# Fitting a nanobody to an acidic face of E2636_18180

The nanobody covers a surface of the bacterial nucleoid-associated protein E2636_18180 made of a helix that mixes acidic and hydrophobic side chains, an acidic loop and a glycine-rich turn. Every structure and outcome here comes from prediction, and none from experiment.

Target sequence: MRGMGNMQGMMKQMQKMQKQMAEAQEELGTQHFEGSAGGGMVKVTVSGSKEVVNVALDATVVDPEDIEMLQDLIVIATNEAMKKAEETANSTMGQFTKGLNLPGMF

Starting nanobody: EVQLVESGGGVVQPGGSLRLSCAASGFTIGENRSYWYRQAAGIERELIASISSDGRTRYVDSVKGRFTISRDNSENTMYLQMNSLRAEDTGLYYCAAIVRIRGILGEYWGQGTLVTVSS

Predicted starting complex, target first:
């Protein structure tokens, strides 16, 4: 009976963690993360699911004679937004895996 | 390490001139796009001038004909010659560059140099 009680406790904790992870994943997907470049003249917003939600451009960086500047600023702002989303996802999900110590199960 | 350091700001009367410098280290100024931005109190930074790697220059309308961006590749330094200064030109002036280092594209800024055009 001793071994069955430990197994039931571990399974209950694992089920609670799975529910909490699902809730955290759903909330993360509704969060927005913003990157910027050009002193704020290019702003890119992504979701926690890594979808680009918005691109905002100041007209002063939109120049047909220097399209490469605009392209580079968009890349920089997008990558910053993606990095923030990834860091938040890792921090959020890492809390569930770091705190979980399931001997023999993993 | 990429660094940009502005200098040459100061107090000047309307109609006067100033020359700003942007000393670069950790990359070659002549191989990269570089920019001058300015920021007035309570306003976001605005792009005012740019110079491409091949030397093409661009200016926003408010400074066109009065400001000249240039660089000296032997000194690894970019300049902004500001003529016919007006009170509305008062603000912090930043240089910036877009540089690819080990395949990663990044934007780098100086600390800013203050220009005051007294009325």
């Amino acid at each position: 009976m001793r071994g069955m009680g430990n197994m039931q406790g571990m399974m209950k904790q694992m089920q609670k963690m799975q529910k909490q992870m699902a809730e955290a994943q759903e909330e993360l997907g509704t969060q927005h993360f913003e990157g910027s470049a050009g002193g704020g003249m290019v702003k890119v917003t992504v979701s926690g699911s890594k979808e680009v939600v918005n691109v905002a451009l100041d007209a002063t960086v939109v120049d047909p004679e220097d399209i490469e500047m605009l392209q580079d600023l968009i890349v920089i702002a997008t990558n910053e937004a993606m990095k923030k989303a990834e860091e938040t996802a890792n921090s959020t999900m890492g809390q569930f895996t770091k705190g979980l110590n399931l001997p023999g199960m993993f | 390490e990429v660094q940009l350091v502005e200098s040459g700001g100061g107090v000047v009367q309307p109609g006067g001139s100033l020359r700003l410098s942007c000393a670069a280290s950790g990359f070659t100024i002549g191989e990269n796009r570089s920019y001058w931005y300015r920021q007035a109190a309570g306003i976001e930074r605005e792009l005012i001038a740019s110079i491409s790697s091949d030397g093409r220059t661009r200016y926003v309308d408010s400074v066109k004909g009065r400001f000249t961006i240039s660089r000296d590749n032997s000194e690894n330094t970019m300049y902004l010659q500001m003529n016919s200064l007006r009170a509305e030109d008062t603000g912090l002036y930043y240089c910036a560059a877009i540089v690819r280092i080990r395949g990663i594209l990044g934007e780098y800024w100086g600390q800013g140099t203050l220009v005051t055009v007294s009325s």

Numbering is sequential along each chain and follows no antibody scheme. Each step makes three swaps in the working design, the best nanobody so far, and is judged against it.

## The helix and the acidic loop

Step 1 combines Y35R, R58H and I98W. The binder's Tyr35 rests on target Met69, Arg58 pairs with target Asp63, and Ile98 lies against target Asp72, Leu73 and Ile76. Predicted affinity falls sharply. No reliable complex emerges, so contacts cannot explain why.

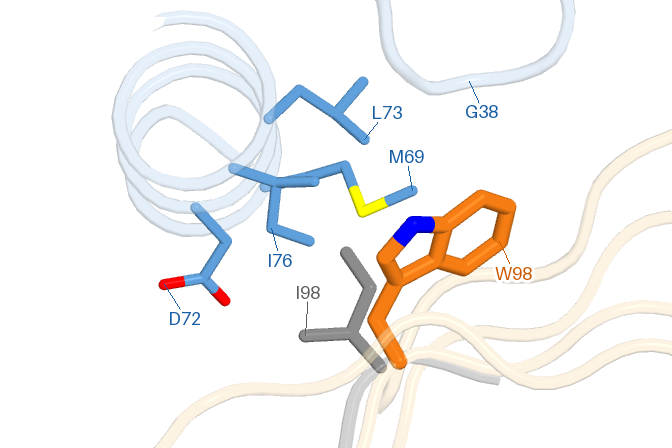
I98W near target Asp72, Leu73 and Ile76, with the old side chain gray, the new one orange and target residues blue. Here and below, any dashes link polar atoms that lie close in one sampled model; the discussion ignores those that don't recur across predictions.

Step 2 makes R33S, I98H and G106S. In CDR1, Arg33 forms salt bridges with target Glu68 and Asp72; in CDR3, Ile98 covers the helix and Gly106 grazes target Ile76. The calculation favors this variant, which becomes the working design. Ser33 and His98 both hydrogen-bond to target Asp72, and Ser53 to target Glu68, although Arg58 loses a backbone hydrogen bond to target Thr60. Adding polar partners while preserving helix packing may explain the gain.

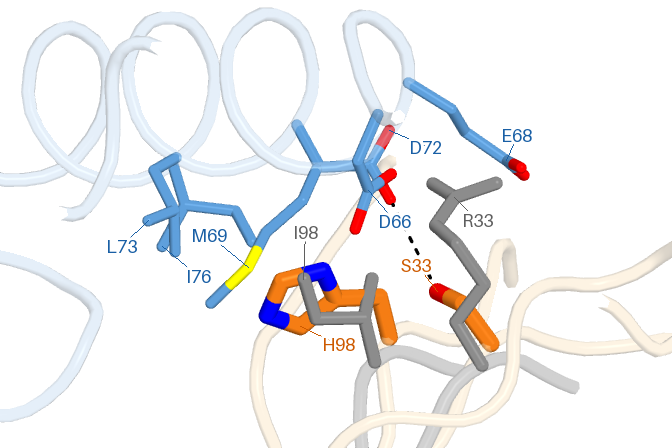
I98H and R33S beside target Glu68, Met69 and Asp72.

Step 3 tries Y35I, R58K and E107D. Tyr35 touches target Met69, CDR2's Arg58 lies along the acidic loop, and CDR3's Glu107 meets target Ala37, Gly38 and Ile76. A weaker binder is expected. Ile35 keeps its contact and Lys58 its salt bridge, but Asp107 loses target Ala37 and the hydrogen bond to target Gly38's backbone, probably because it is shorter.

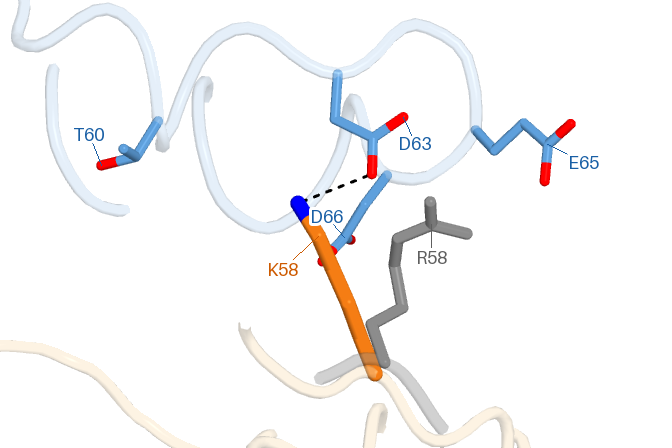
R58K beside target Asp63, Glu65 and Asp66.

Step 4 brings R58F, L105N and E107I. Arg58 pairs with target Asp63, CDR3's Leu105 covers target Asp72, Val75 and Ile76, and Glu107 holds the turn. The calculation strongly disfavors the set and finds no dependable pose. Losing a charge pair, hydrophobic packing and a hydrogen bond together may be too much.

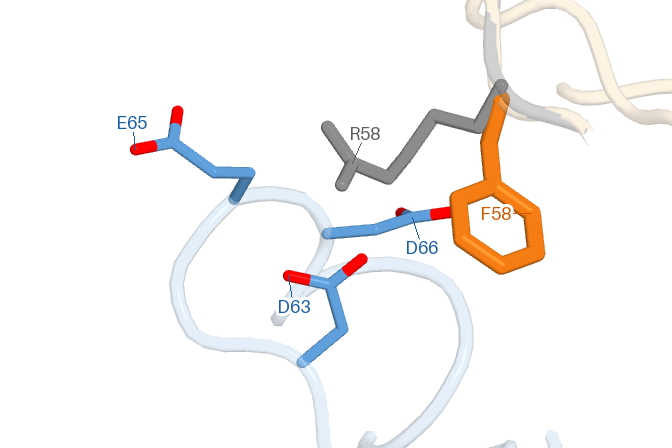
R58F laid onto the earlier pose, near target Asp63, Glu65 and Asp66.

Step 5 makes S34T, H98I and S106G. CDR1's Ser34 has no lasting contact, His98 bonds to target Asp72, and Ser106 brushes target Ile76. Predicted affinity is about unchanged, and the working design stays. Ile98 keeps the packing, while the hydrogen bonds from binder positions 53 and 98 disappear, suggesting that neither is essential.

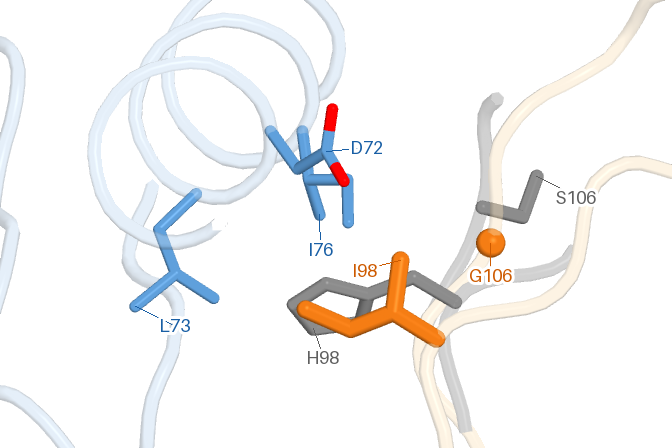
H98I and S106G beside target Asp72, Leu73 and Ile76.

Step 6 applies Y35V, R58H and H98E to residues touching target Met69, Asp63 and Asp72, respectively. By the model, binding is far less likely. Val35 keeps its contact, but His58 offers hydrogen bonds in place of a salt bridge. Glu98 puts a negative charge beside target Asp72, so repulsion probably contributes.

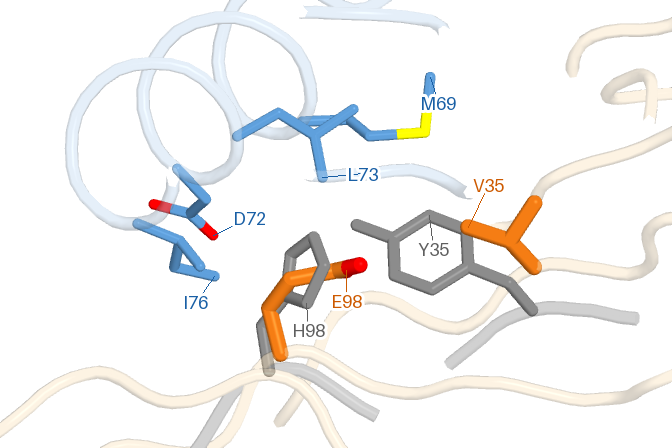
H98E and Y35V near target Met69 and Asp72.

Step 7 tests S52R, R58N and H98K. CDR2's Ser52 skims target Glu68, while Arg58 and His98 engage target Asp63 and Asp72. A much weaker binder is expected. With no trustworthy pose the cause is unclear, but extra positive charge appears insufficient even on this acidic surface.

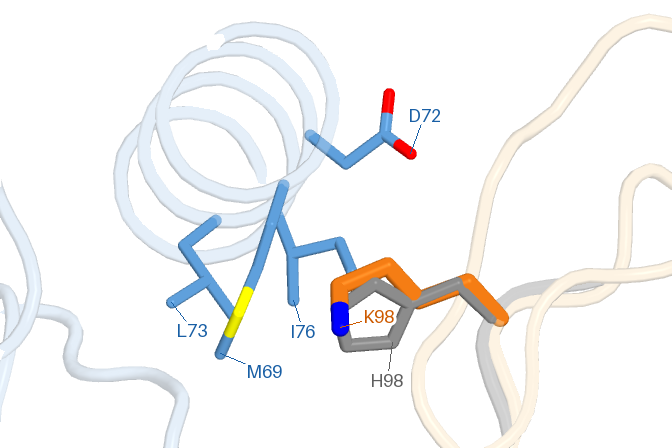
H98K near target Asp72, Leu73 and Ile76.

## The glycine-rich turn and the middle of the helix

Step 8 combines S52Y, S106G and E107N. Both serines touch the helix only lightly, whereas Glu107 hydrogen-bonds to target Gly38. Predicted affinity drops steeply, and the placement is uncertain. Crowding by Tyr52 or a looser hold on the turn could be responsible.

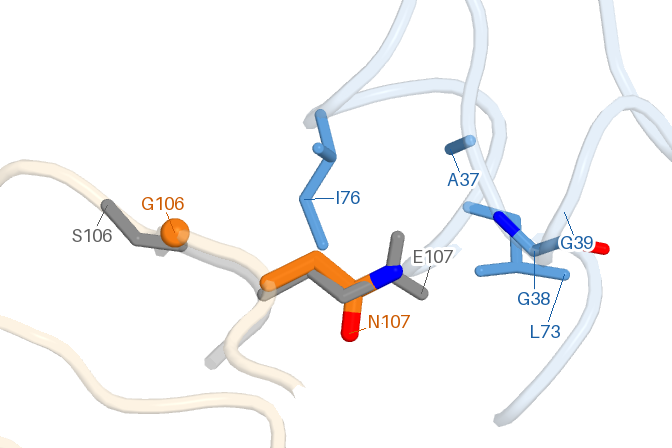
E107N and S106G near target Ala37, Gly38 and Ile76.

Step 9 makes S33Y, H98I and S106G. Ser33 and His98 share target Asp72, and Ser106 grazes target Ile76. The calculation disfavors the variant. Tyr33 reaches target Asp66, Glu68 and Met69, but both hydrogen bonds to target Asp72 vanish. Since step 5 tolerates the other two swaps, tyrosine is the likelier cause.

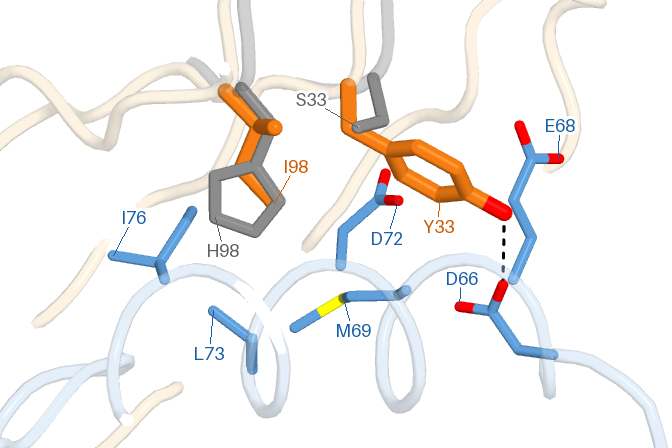
H98I and S33Y beside target Asp66, Glu68 and Asp72.

Step 10 tries S33Y, S34T and H98I, changing the same two partners of target Asp72 along with the noncontacting Ser34. Predicted affinity falls. Tyr33 again bonds to target Asp66, which apparently does not make up for the hydrogen bonds lost along the helix.

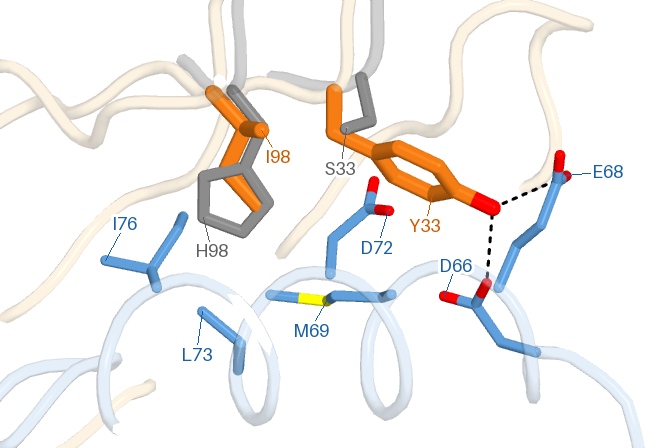
H98I and S33Y near target Asp66, Met69 and Asp72.

Step 11 introduces T28I, T57I and H98I. Neither threonine, in CDR1 and CDR2, steadily touches the target; His98 bonds to target Asp72. The model rates binding less likely. Ile98 packs as in step 5, with the same hydrogen bonds missing, and Arg58 shifts from target Asp66 to Thr60. These contacts do not clearly explain the different outcome.

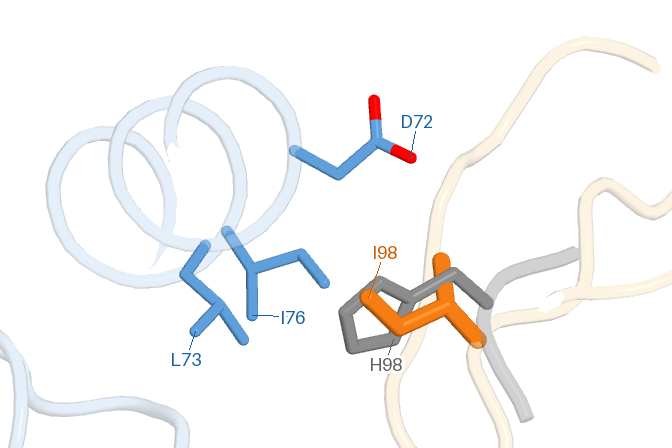
H98I against target Asp72, Leu73 and Ile76.

Step 12 makes S50H, H98Y and E107Y. CDR2's Ser50 just reaches target Asp66, His98 sits on the helix, and Glu107 spans helix and turn. The set is heavily disfavored by the calculation. No convincing complex forms, perhaps because three larger side chains crowd the interface.

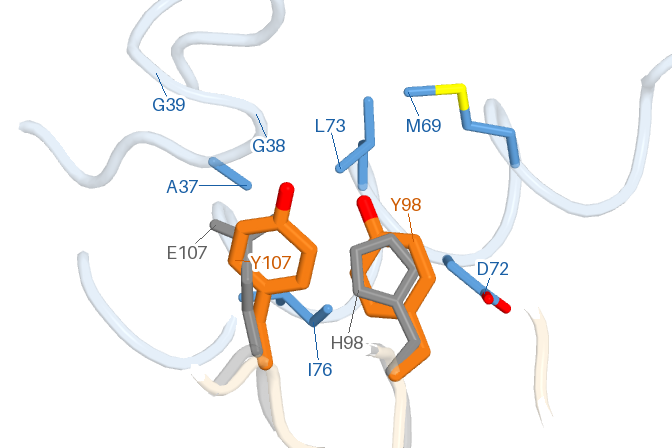
H98Y and E107Y laid onto the earlier pose, near target Gly38, Asp72 and Ile76.

## The edges under CDR2 and CDR3

Step 13 combines R56I, R58S and L105H. The arginines form salt bridges with target Glu65 and Asp63, and Leu105 leans on target Val75 and Ile76. Predicted affinity plunges, leaving no settled pose. Removing two positive charges opposite the acidic loop is a plausible cause.

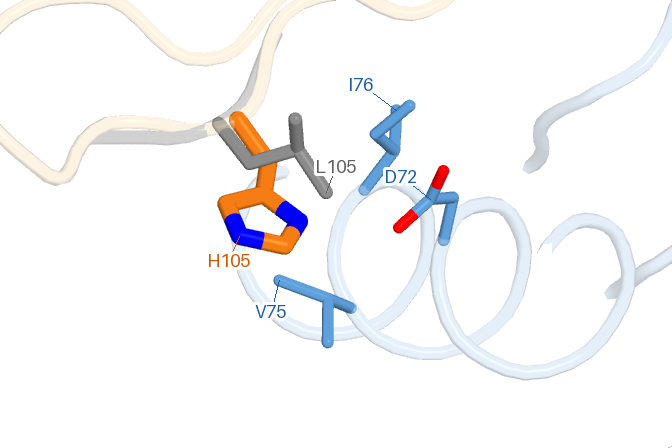
L105H near target Asp72, Val75 and Ile76.

Step 14 tests S50N, L105N and S106L. The serines brush target Asp66 and Ile76, while Leu105 covers the helix. Binding becomes much less likely by the model, which cannot place the nanobody reliably. Polar asparagine may be a poor neighbor for target Val75 and Ile76.

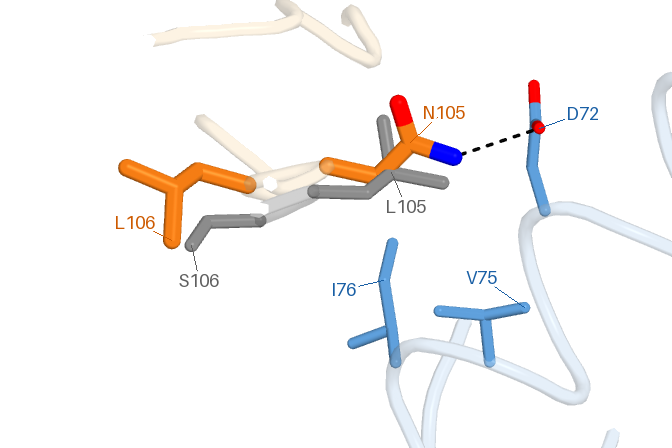
L105N and S106L near target Val75 and Ile76.

Step 15 brings Y35L, S52K and H98R. Tyr35 rests on target Met69, Ser52 skims target Glu68, and His98 bonds to target Asp72. The variant is expected to bind more weakly. Lys52 and Arg98 gain salt bridges with target Asp66 and Asp72, but neither Leu35 nor framework Leu47 now holds target Met69. The lost packing may outweigh the new charge pairs.

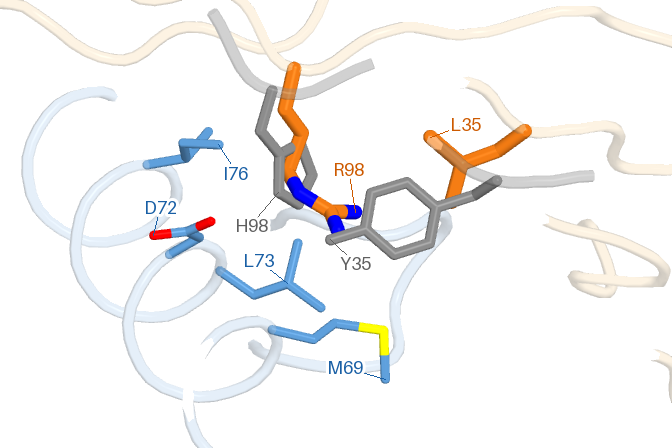
H98R and Y35L near target Met69 and Asp72.

Step 16 tries Y35W, S53N and E107I. Tyr35 contacts target Met69, while Ser53 and Glu107 hydrogen-bond to target Glu68 and Gly38. Predicted affinity falls a long way. Without a credible pose, added bulk and lost hydrogen bonds are only possible explanations.

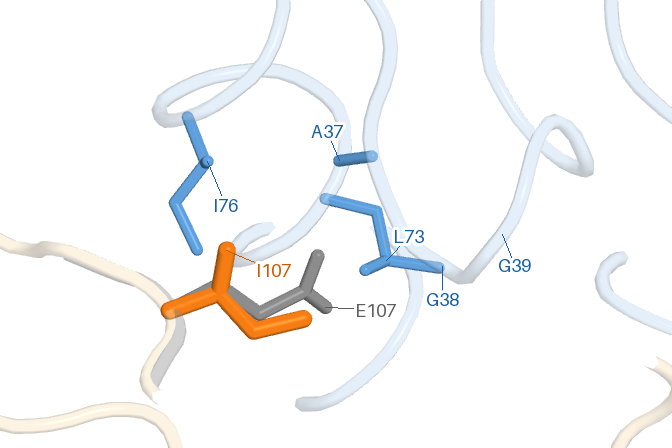
E107I laid onto the earlier pose, near target Ala37, Gly38 and Ile76.

Step 17 makes S50G, L105A and S106V. The serines lightly touch target Asp66 and Ile76, and Leu105 lies on target Asp72, Val75 and Ile76. A stronger binder is expected, and the swaps are kept. Ala105 gives up only target Val75, Val106 still grazes the helix, and Gly50 has no stable contact. Ser53 adds a backbone hydrogen bond to target Glu68, while Arg58 gains a salt bridge with target Asp66 and regains target Thr60. Smaller residues at 50 and 105 may let CDR2 settle closer, though no single swap can be credited.

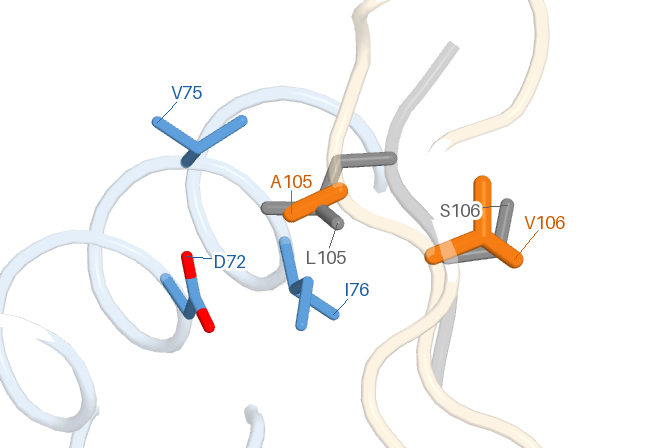
L105A and S106V beside target Asp72, Val75 and Ile76.

## The whole interface

The best design carries R33S, S50G, I98H, L105A and G106V, from steps 2 and 17. Its predicted affinity is far above the starting nanobody's, and its interface is modelled with moderate confidence.

Final nanobody: EVQLVESGGGVVQPGGSLRLSCAASGFTIGENSSYWYRQAAGIERELIAGISSDGRTRYVDSVKGRFTISRDNSENTMYLQMNSLRAEDTGLYYCAAHVRIRGIAVEYWGQGTLVTVSS

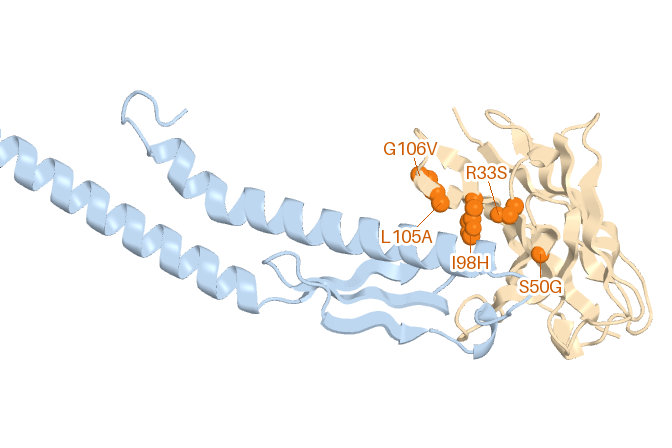
The final complex, with the target pale blue, the binder pale orange and side chains that differ from the start as orange spheres.

The predictions favor arginine facing the acidic loop: binder Arg58 pairs with target Asp63 and Asp66, with Arg56 alongside, and every set replacing Arg58 is disfavored. Along the helix, they favor a small residue at binder position 33, Ser53 to hydrogen-bond with target Glu68, and His98 to combine packing with a hydrogen bond to target Asp72, which binder Arg100 also engages. Isoleucine at 98 is sometimes tolerated, and a small nonpolar side chain suffices at 105. Binder Tyr35 and Leu47 give target Met69 hydrophobic cover, while Glu107 and the framework aromatics Tyr37 and Trp109 hold the turn.

Because the swaps come in sets, the warnings are inferences. The predictions argue against an acid at binder position 98, bulky residues at 33, 50 or 52, polar ones at 105, replacing Glu107, and trading the packing on target Met69 for extra salt bridges.